The starting design is a nanobody modelled against a DUF4430 domain-containing protein from Stomoxyini.

Target: MGYVYECSFICSIIIIMSQSRVLSCGRLLLLGLLITHLINNAHPTNEAKNSEIVAYAYTIWIGSNVTEELTILLNSPVNTNFYDAMIQAAELDSRFAFEAKDTPLGHYITSISGIKEDVKKNVYWLIYCLPDHPDPNQKPGEELMSPVGVDFLIVKNGAHYLFWYRDVDLSKGAH

Starting nanobody: QVQLQESGGGLVQPGGSLRLSCAASGTKYSSFLMGWYRQAPGKERELVASISIAGDTNYAESVEGRFTISRDNVKNTLYLQMNSLKPEDTAMYYCRDIFSTSWGQGTQVTVSS

Folding the sequences together gives this model.
Amino acid sequence: MGYVYECSFICSIIIIMSQSRVLSCGRLLLLGLLITHLINNAHPTNEAKNSEIVAYAYTIWIGSNVTEELTILLNSPVNTNFYDAMIQAAELDSRFAFEAKDTPLGHYITSISGIKEDVKKNVYWLIYCLPDHPDPNQKPGEELMSPVGVDFLIVKNGAHYLFWYRDVDLSKGAH
Amino acid sequence: QVQLQESGGGLVQPGGSLRLSCAASGTKYSSFLMGWYRQAPGKERELVASISIAGDTNYAESVEGRFTISRDNVKNTLYLQMNSLKPEDTAMYYCRDIFSTSWGQGTQVTVSS
């Protein structure tokens, strides 16, 4: 269960179903064209697109033992990628400020909340897609890490995203 | 799931060089951190080198200065250039996406005097 919530799914039939009625645009009665044209012009053709907002949570954890936790609730248009979500978070709360490097595969996040990765100690900012608010007593496993970087991670309604600053034990590669 | 296939191993004399390749296949290869591991007979696998998606590298002390890890994110390929090879480098070499549970089949490197 939960593949829909684990950041590897995409759109489909929902967009087709939002194809609306033509009723508001018809040749109405007398000057109904005036009223219908005003309504159509006042409601851009992407009204379903403009009215579709997703709400989600973005949490930061500091340290493998989770010594600090910050959470922000965000609302974004449908199809917002997580990089844009991070920009929105930083504008709303300076504790979510971040630094990124451009790479051929998109943005690579090197610092959040003024805390830089430490490559020599194998401490990194890792992103997870969670079904619920992250719980330090039930830390997420690697199967909940985002399969894609922040530019390709599309935020979903009701989802919980975690950026976790933690050490990575590379010596556990045996067996 | 990412499938990994190593190549480039072989028999080489001490002081020689080899270049290992690891082709990663699968849908999207957003491997944040990749590495080369090796396992000599009777020993545990050990990390040899790692490289992040941004190109930052780490090396085991025993290979630093002799081995160079690199990656081509467009070709989805990981490399290990091994120079100044020693008999102690004899092992089966494996590439890995650090956060994957899967391993490749490995490629044998034998350094024999």

Numbering runs sequentially along each chain. The binder's CDR1 and CDR2 rest on target strand residues Tyr108, Tyr124 and Leu126 and loop residue Leu105. CDR3 reaches target Met145 and Val168, while the framework meets the target loop from Leu170 to Ala174. All structures and binding effects here are computed, not measured. Each design is made from, and compared with, the best so far, called the baseline.

Binder Phe32, in CDR1, packs against target Tyr108, Tyr124 and Leu126. Does F32W compromise binding?

Result: Yes, predicted binding is compromised. Trp32 keeps target Tyr108 and Leu126 but loses Tyr124, suggesting that the larger ring fits poorly.

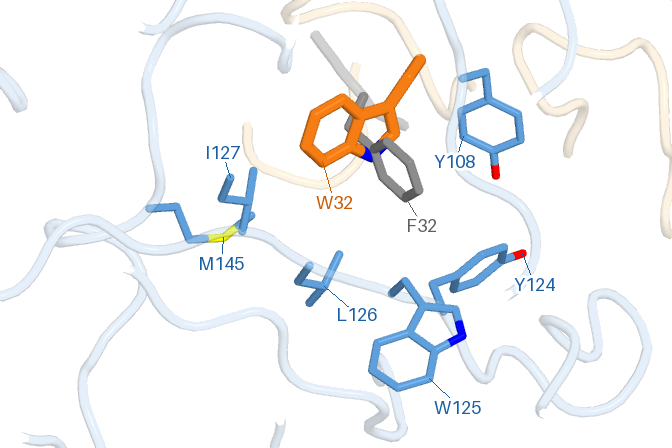
F32W beside target Tyr108, Tyr124 and Leu126, with the old side chain gray, the new one orange and target residues blue. These views use one predicted model apiece and draw its polar contacts as dashes; the text follows the consensus of the predictions, so the two can differ.

Binder Ser30 grazes target Val148 and Gly149. In CDR2, Asp56 forms a salt bridge with target Lys101, touches Val119 and lies near the like-charged Glu117. Is the S30E/D56V variant predicted to bind more strongly?

Result: No, it appears to bind far more weakly. No reliable pose emerges, so contacts cannot show which mutation is responsible.

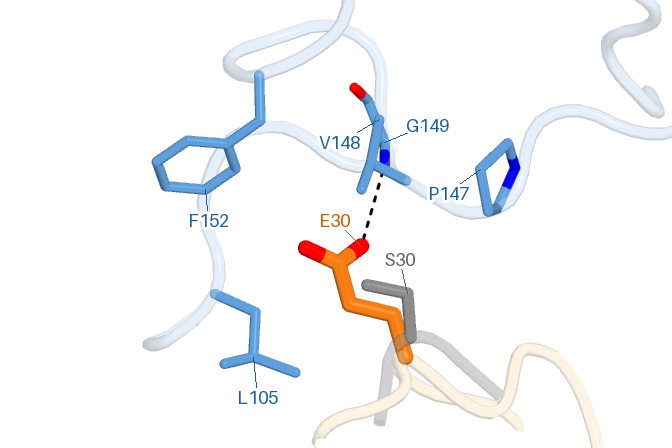
S30E near target Val148 and Gly149.

Binder Ala54 rests on target Tyr108, as does Phe32, while Ser30 makes only light contact. Do S30T, F32W and A54Y together leave affinity intact?

Result: No, predicted affinity drops sharply, and the pose is again uncertain. Two enlarged side chains may crowd target Tyr108.

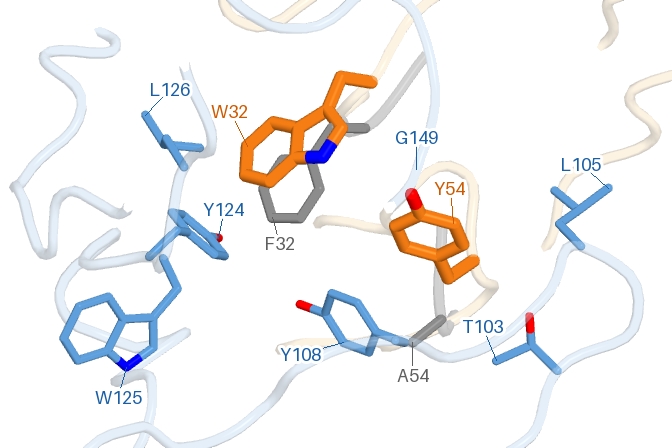
F32W and A54Y around target Tyr108 and Tyr124.

Binder Ile53 packs against target Leu105 and Tyr108, and Asp56 lies between target Lys101 and Glu117. Would I53L with D56G hurt binding?

Result: No, the pair is predicted to help and becomes the baseline. Leu53 keeps both partners, while Gly56 only brushes target Val119. Relief from repulsion by Glu117 may outweigh the lost salt bridge, or leucine may simply fit better.

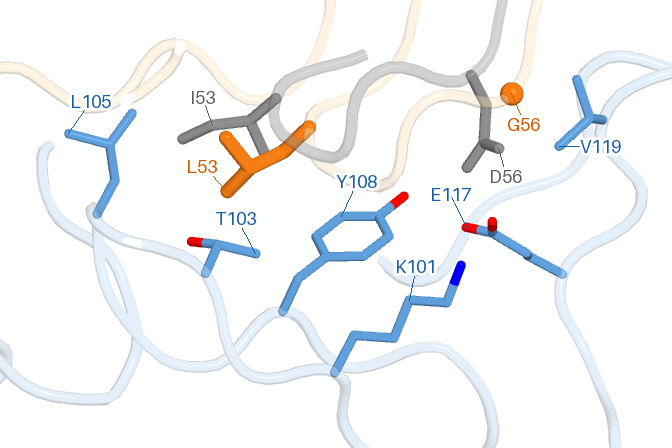
I53L and D56G with target Lys101, Leu105, Tyr108 and Glu117.

Binder Arg96, in CDR3, hydrogen-bonds to the backbone of target Lys172. Does R96M compromise binding?

Result: No, predicted binding is about the same, and the baseline stays. Met96 packs on target Gly173, and contacts elsewhere are both gained and lost. The hydrogen bond seems replaceable.

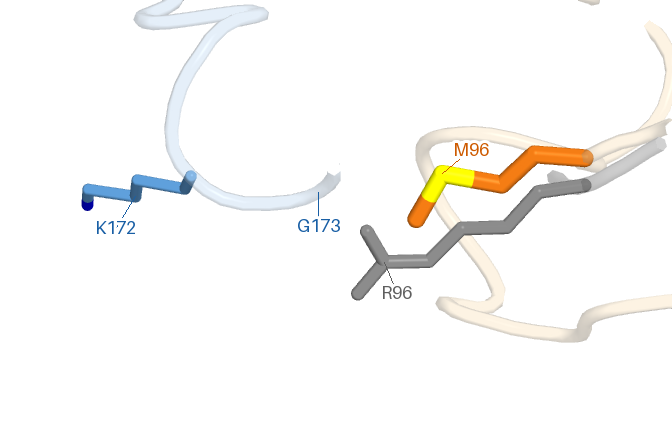
R96M beside target Lys172 and Gly173.

Binder Leu33, in CDR1, contacts target Tyr124 and Leu170. Is the L33F variant predicted to bind more strongly?

Result: No, it appears to bind more weakly. Phe33 adds target Leu126 and Val168, but the pose shifts and binder Phe32 loses target Tyr124 and Leu126. The ring probably competes with its neighbor for room.

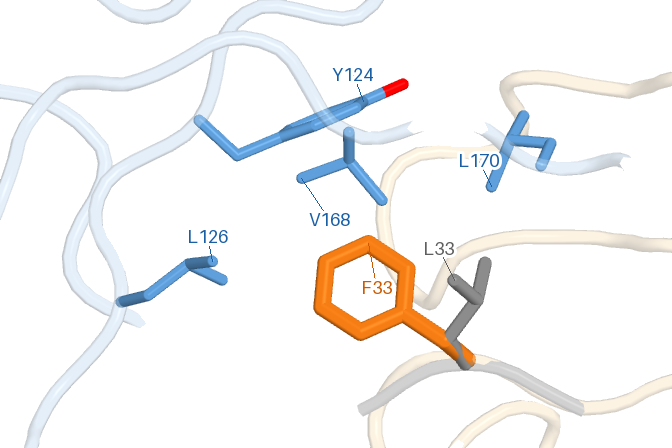
L33F with target Tyr124, Leu126, Val168 and Leu170, the old binder overlaid on the new pose.

Binder Ala54 packs against target Tyr108. Does A54P leave affinity intact?

Result: Yes, predicted affinity is essentially unchanged, so alanine stays. Pro54 keeps target Tyr108 and adds Lys101. The site apparently tolerates a compact ring without rewarding it.

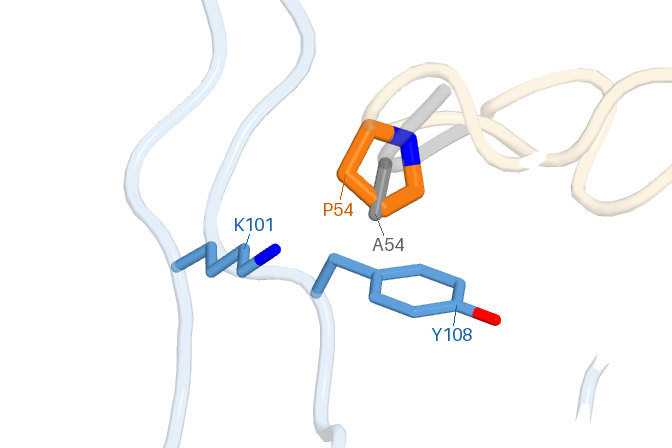
A54P beside target Lys101 and Tyr108.

Binder Ser52, in CDR2, only skims target Tyr108, Glu117 and Tyr124. Would S52T hurt binding?

Result: No, it should help, according to the prediction, and it joins the baseline. Thr52 packs against target Val119 and Tyr124. Its extra methyl group likely fills a small nonpolar gap.

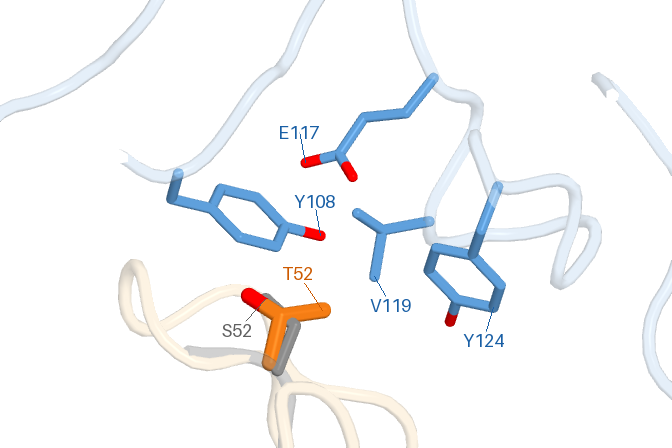
S52T among target Tyr108, Glu117, Val119 and Tyr124.

Binder Ser30 now grazes target Leu105, and Phe32 holds both target tyrosines and Leu126. In CDR3, Phe99 packs against target Leu126, Glu142, Met145 and Val168. Do S30L, F32L and F99H compromise binding?

Result: Yes, predicted binding suffers. Leu30 packs on target Leu105, but Leu32 keeps only Tyr108. His99 retains target Met145 and hydrogen-bonds to the Ser146 backbone. Reduced hydrophobic packing is a plausible cause, though the mutations cannot be separated.

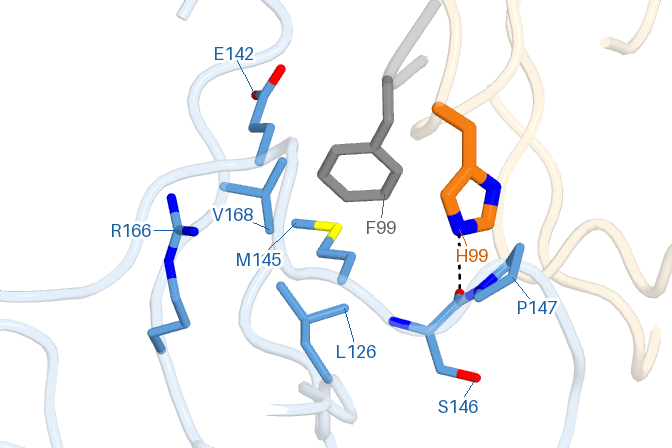
F99H near target Leu126, Met145, Ser146 and Val168.

Binder Leu53 covers target Thr103, Leu105 and Tyr108, while Arg96 now just brushes target Gly173. Is the L53G/R96I variant predicted to bind more strongly?

Result: No, it appears to bind much more weakly. Gly53 only grazes target Thr103, Ile96 meets Leu170, and the pose shifts. Removing leucine probably takes away a hydrophobic anchor, although R96I may contribute.

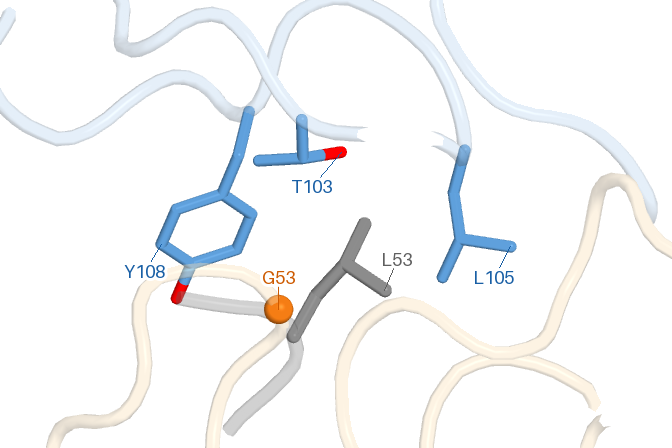
L53G beside target Thr103, Leu105 and Tyr108.

Binder Ser50, in CDR2, lightly touches target Asn122 and Leu170, and Phe99 sits against target Leu126, Glu142, Met145 and Val168. Do S50I and F99R leave affinity intact?

Result: No, predicted affinity drops. Ile50 packs on target Leu170, but Arg99 trades all its packing for a hydrogen bond to the Ser146 backbone. A charged side chain likely suits this mostly nonpolar patch poorly.

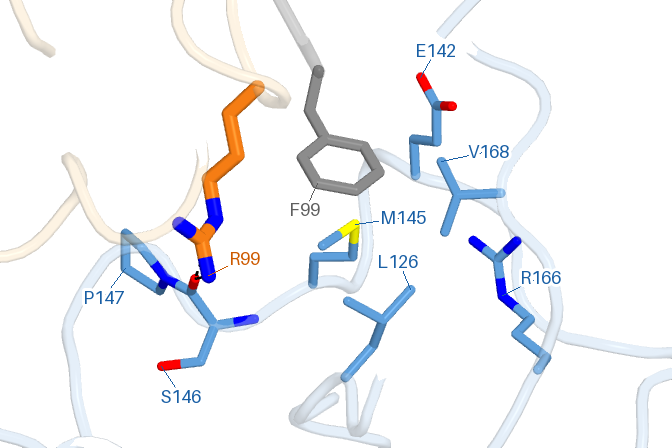
F99R near target Leu126, Glu142, Met145 and Ser146.

Binder Ser50 grazes target Asn122 and Leu170, Leu53 covers target Thr103, Leu105 and Tyr108, and CDR3's Ile98 rests on target Leu170. Would S50T, L53I and I98L hurt binding?

Result: Yes, they are predicted to hurt. Thr50 still skims target Leu170, Leu98 still packs on it, and Ile53 loses Thr103. These small contact changes do not clearly explain the decline.

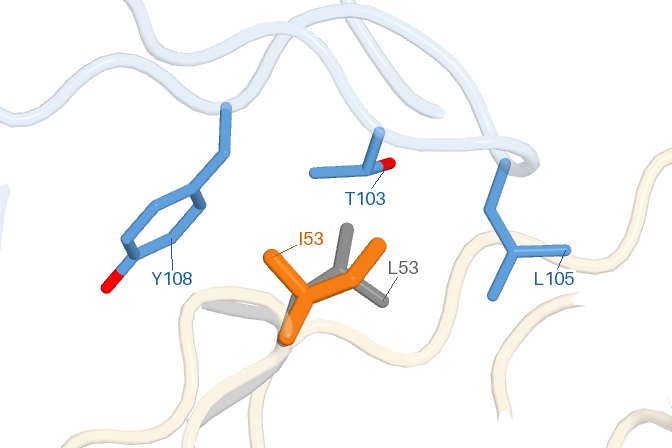
L53I beside target Thr103, Leu105 and Tyr108.

Binder Ala54 touches target Tyr108. In CDR2, Asn58 hydrogen-bonds to target Asn122 and the Val119 backbone, and packs on Lys120. Do A54Y and N58T compromise binding?

Result: Yes, predicted binding is severely compromised. Tyr54 adds target Lys101, but Thr58 merely packs on Val119, losing both hydrogen bonds. That loss may be costly, though A54Y, present in an earlier steep decline, is also suspect.

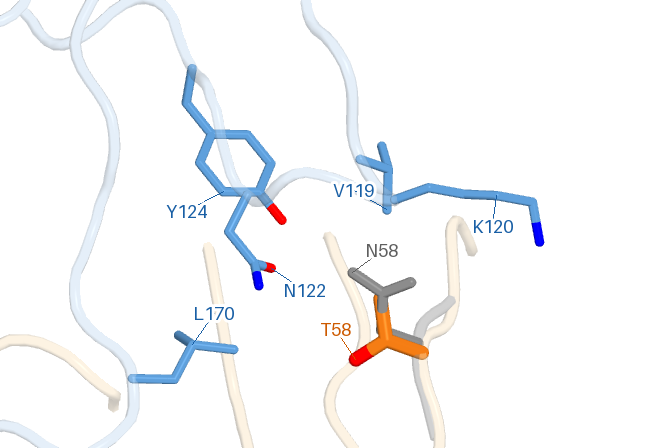
N58T near target Val119, Lys120 and Asn122.

Binder Tyr29, in CDR1, packs on target Val148 and Phe152, and Phe32 on target Tyr108, Tyr124 and Leu126. CDR3's Ser100 has no lasting contact. Is the Y29S/F32I/S100G variant predicted to bind more strongly?

Result: No, it appears comparable, and the baseline stays. Ser29 only grazes the target, Ile32 keeps just target Tyr108, and Gly100 remains free. A new backbone hydrogen bond from binder Thr57 to target Lys120 may offset the lost packing.

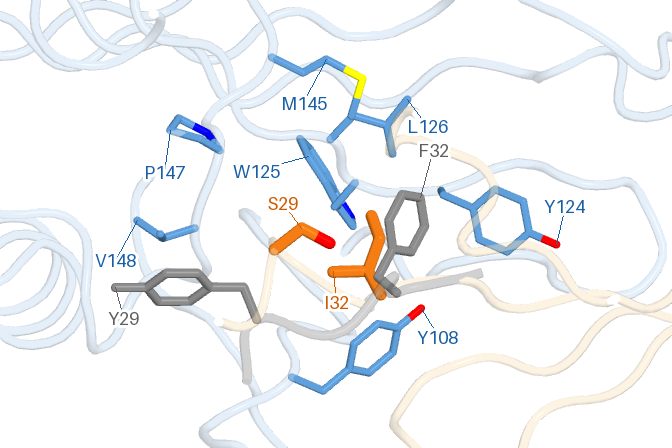
Y29S and F32I with target Tyr108, Tyr124, Leu126 and Val148.

Binder Tyr29 and Phe32 have those same partners, while Ser31 between them has no steady contact. Do Y29S, S31L and F32M leave affinity intact?

Result: Predicted affinity actually increases, making this the baseline. Ser29 skims target Pro147, Leu31 gains Leu105, and Met32 keeps Tyr108, Tyr124 and Leu126. The bond from binder Thr57 to target Lys120 reappears. Since the previous design also carries Y29S, the gain plausibly comes from the added leucine, the flexible methionine or both.

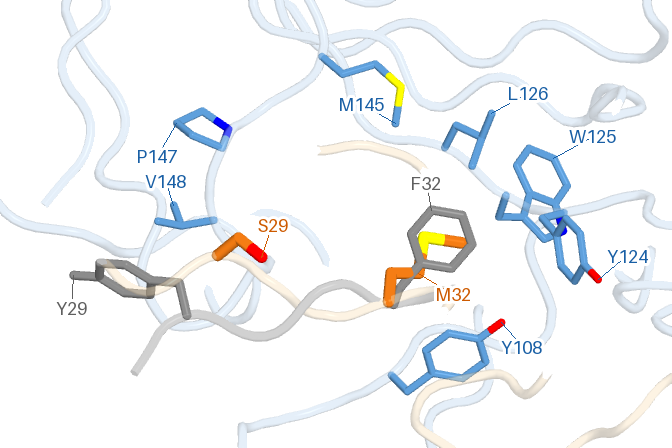
F32M and Y29S with target Tyr108, Tyr124, Leu126 and Pro147.

Binder Ile98 packs against target Leu170. Would I98W hurt binding?

Result: Yes, it is predicted to hurt. Trp98 adds target Met145, Val168 and Gly173, but binder Tyr37 and Arg45 lose target Ala174, and binder Arg96 loses its bond to target Lys172. The bulky ring probably displaces this target loop.

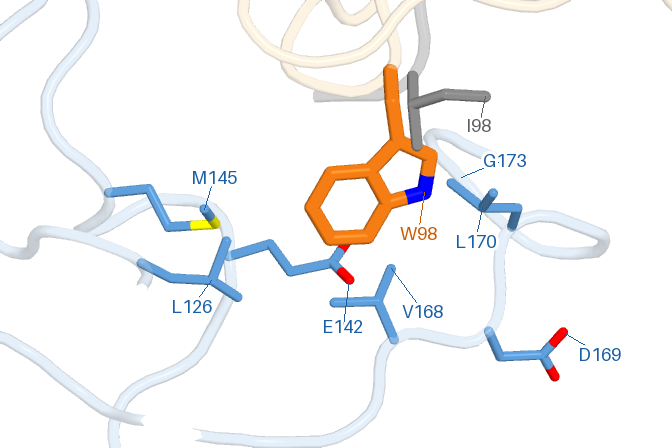
I98W among target Met145, Val168, Leu170 and Gly173.

Binder Ser29 skims target Pro147, Leu31 packs on target Leu105, and Leu33 touches target Tyr124 and Leu170. Do S29G, L31F and L33W compromise binding?

Result: Yes, predicted binding weakens. Gly29 gains a backbone hydrogen bond with target Gly149, but Phe31 finds no steady partner. Trp33 gives up target Leu170, hydrogen-bonds to Tyr108 and takes Leu126 from binder Met32. As with L33F, crowding may contribute.

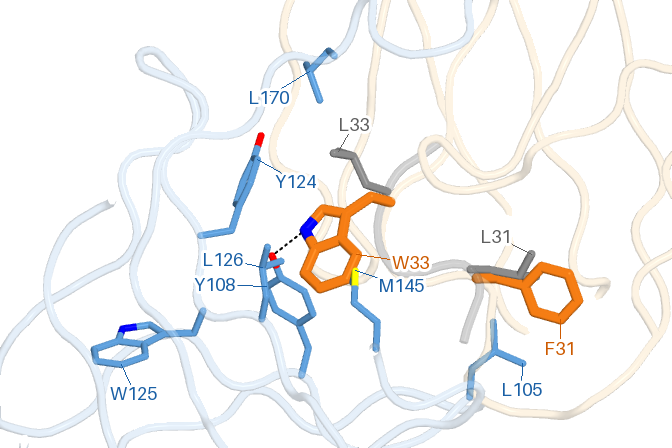
L33W and L31F with target Leu105, Tyr108, Tyr124 and Leu126.

Binder Phe99 packs against target Leu126, Met145 and Val168. Is the F99G variant predicted to bind more strongly?

Result: No, it appears to bind more weakly. Gly99 only brushes target Met145, presumably leaving the hydrophobic patch uncovered.

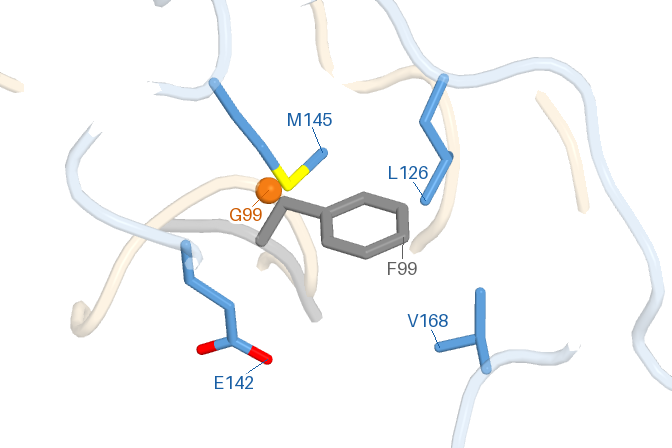
F99G near target Leu126, Met145 and Val168.

The best design carries Y29S, S31L, F32M, S52T, I53L and D56G. It is predicted to bind far better than the start, with a confidently modelled interface.

Final nanobody: QVQLQESGGGLVQPGGSLRLSCAASGTKSSLMLMGWYRQAPGKERELVASITLAGGTNYAESVEGRFTISRDNVKNTLYLQMNSLKPEDTAMYYCRDIFSTSWGQGTQVTVSS

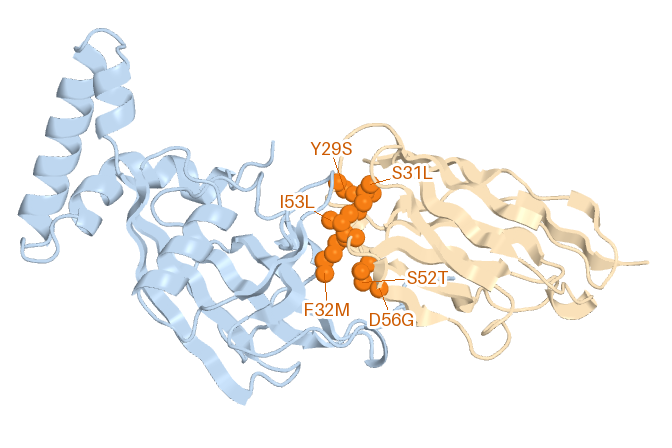
The final complex, with the target pale blue, the binder pale orange and side chains that differ from the start as orange spheres.

The predictions favor medium-sized nonpolar side chains over the target's Leu105, Tyr108, Tyr124 and Leu126: binder Leu31, Met32, Leu33 and Leu53, with Thr52 reaching target Val119. Binder Phe99 is favored over target Leu126, Met145 and Val168, and Ile98 against target Leu170. The best model also keeps binder Asn58 hydrogen-bonded to target Val119 and Asn122, and the framework against the target's Leu170 to Ala174 loop. Of these choices, Thr52, Leu33, Ile98 and Phe99 have support from single mutations, while the rest are less certain. Binder position 54 suits a compact residue, and 56 needs no salt bridge.

The predictions disfavor tryptophan at binder positions 32 and 98, aromatic rings at 33, and glycine at 99. Combined mutations also caution against glycine at 53, tyrosine at 54, threonine at 58 and polar residues at 99. Extra contacts seem to be worth little when the side chain making them displaces its neighbors.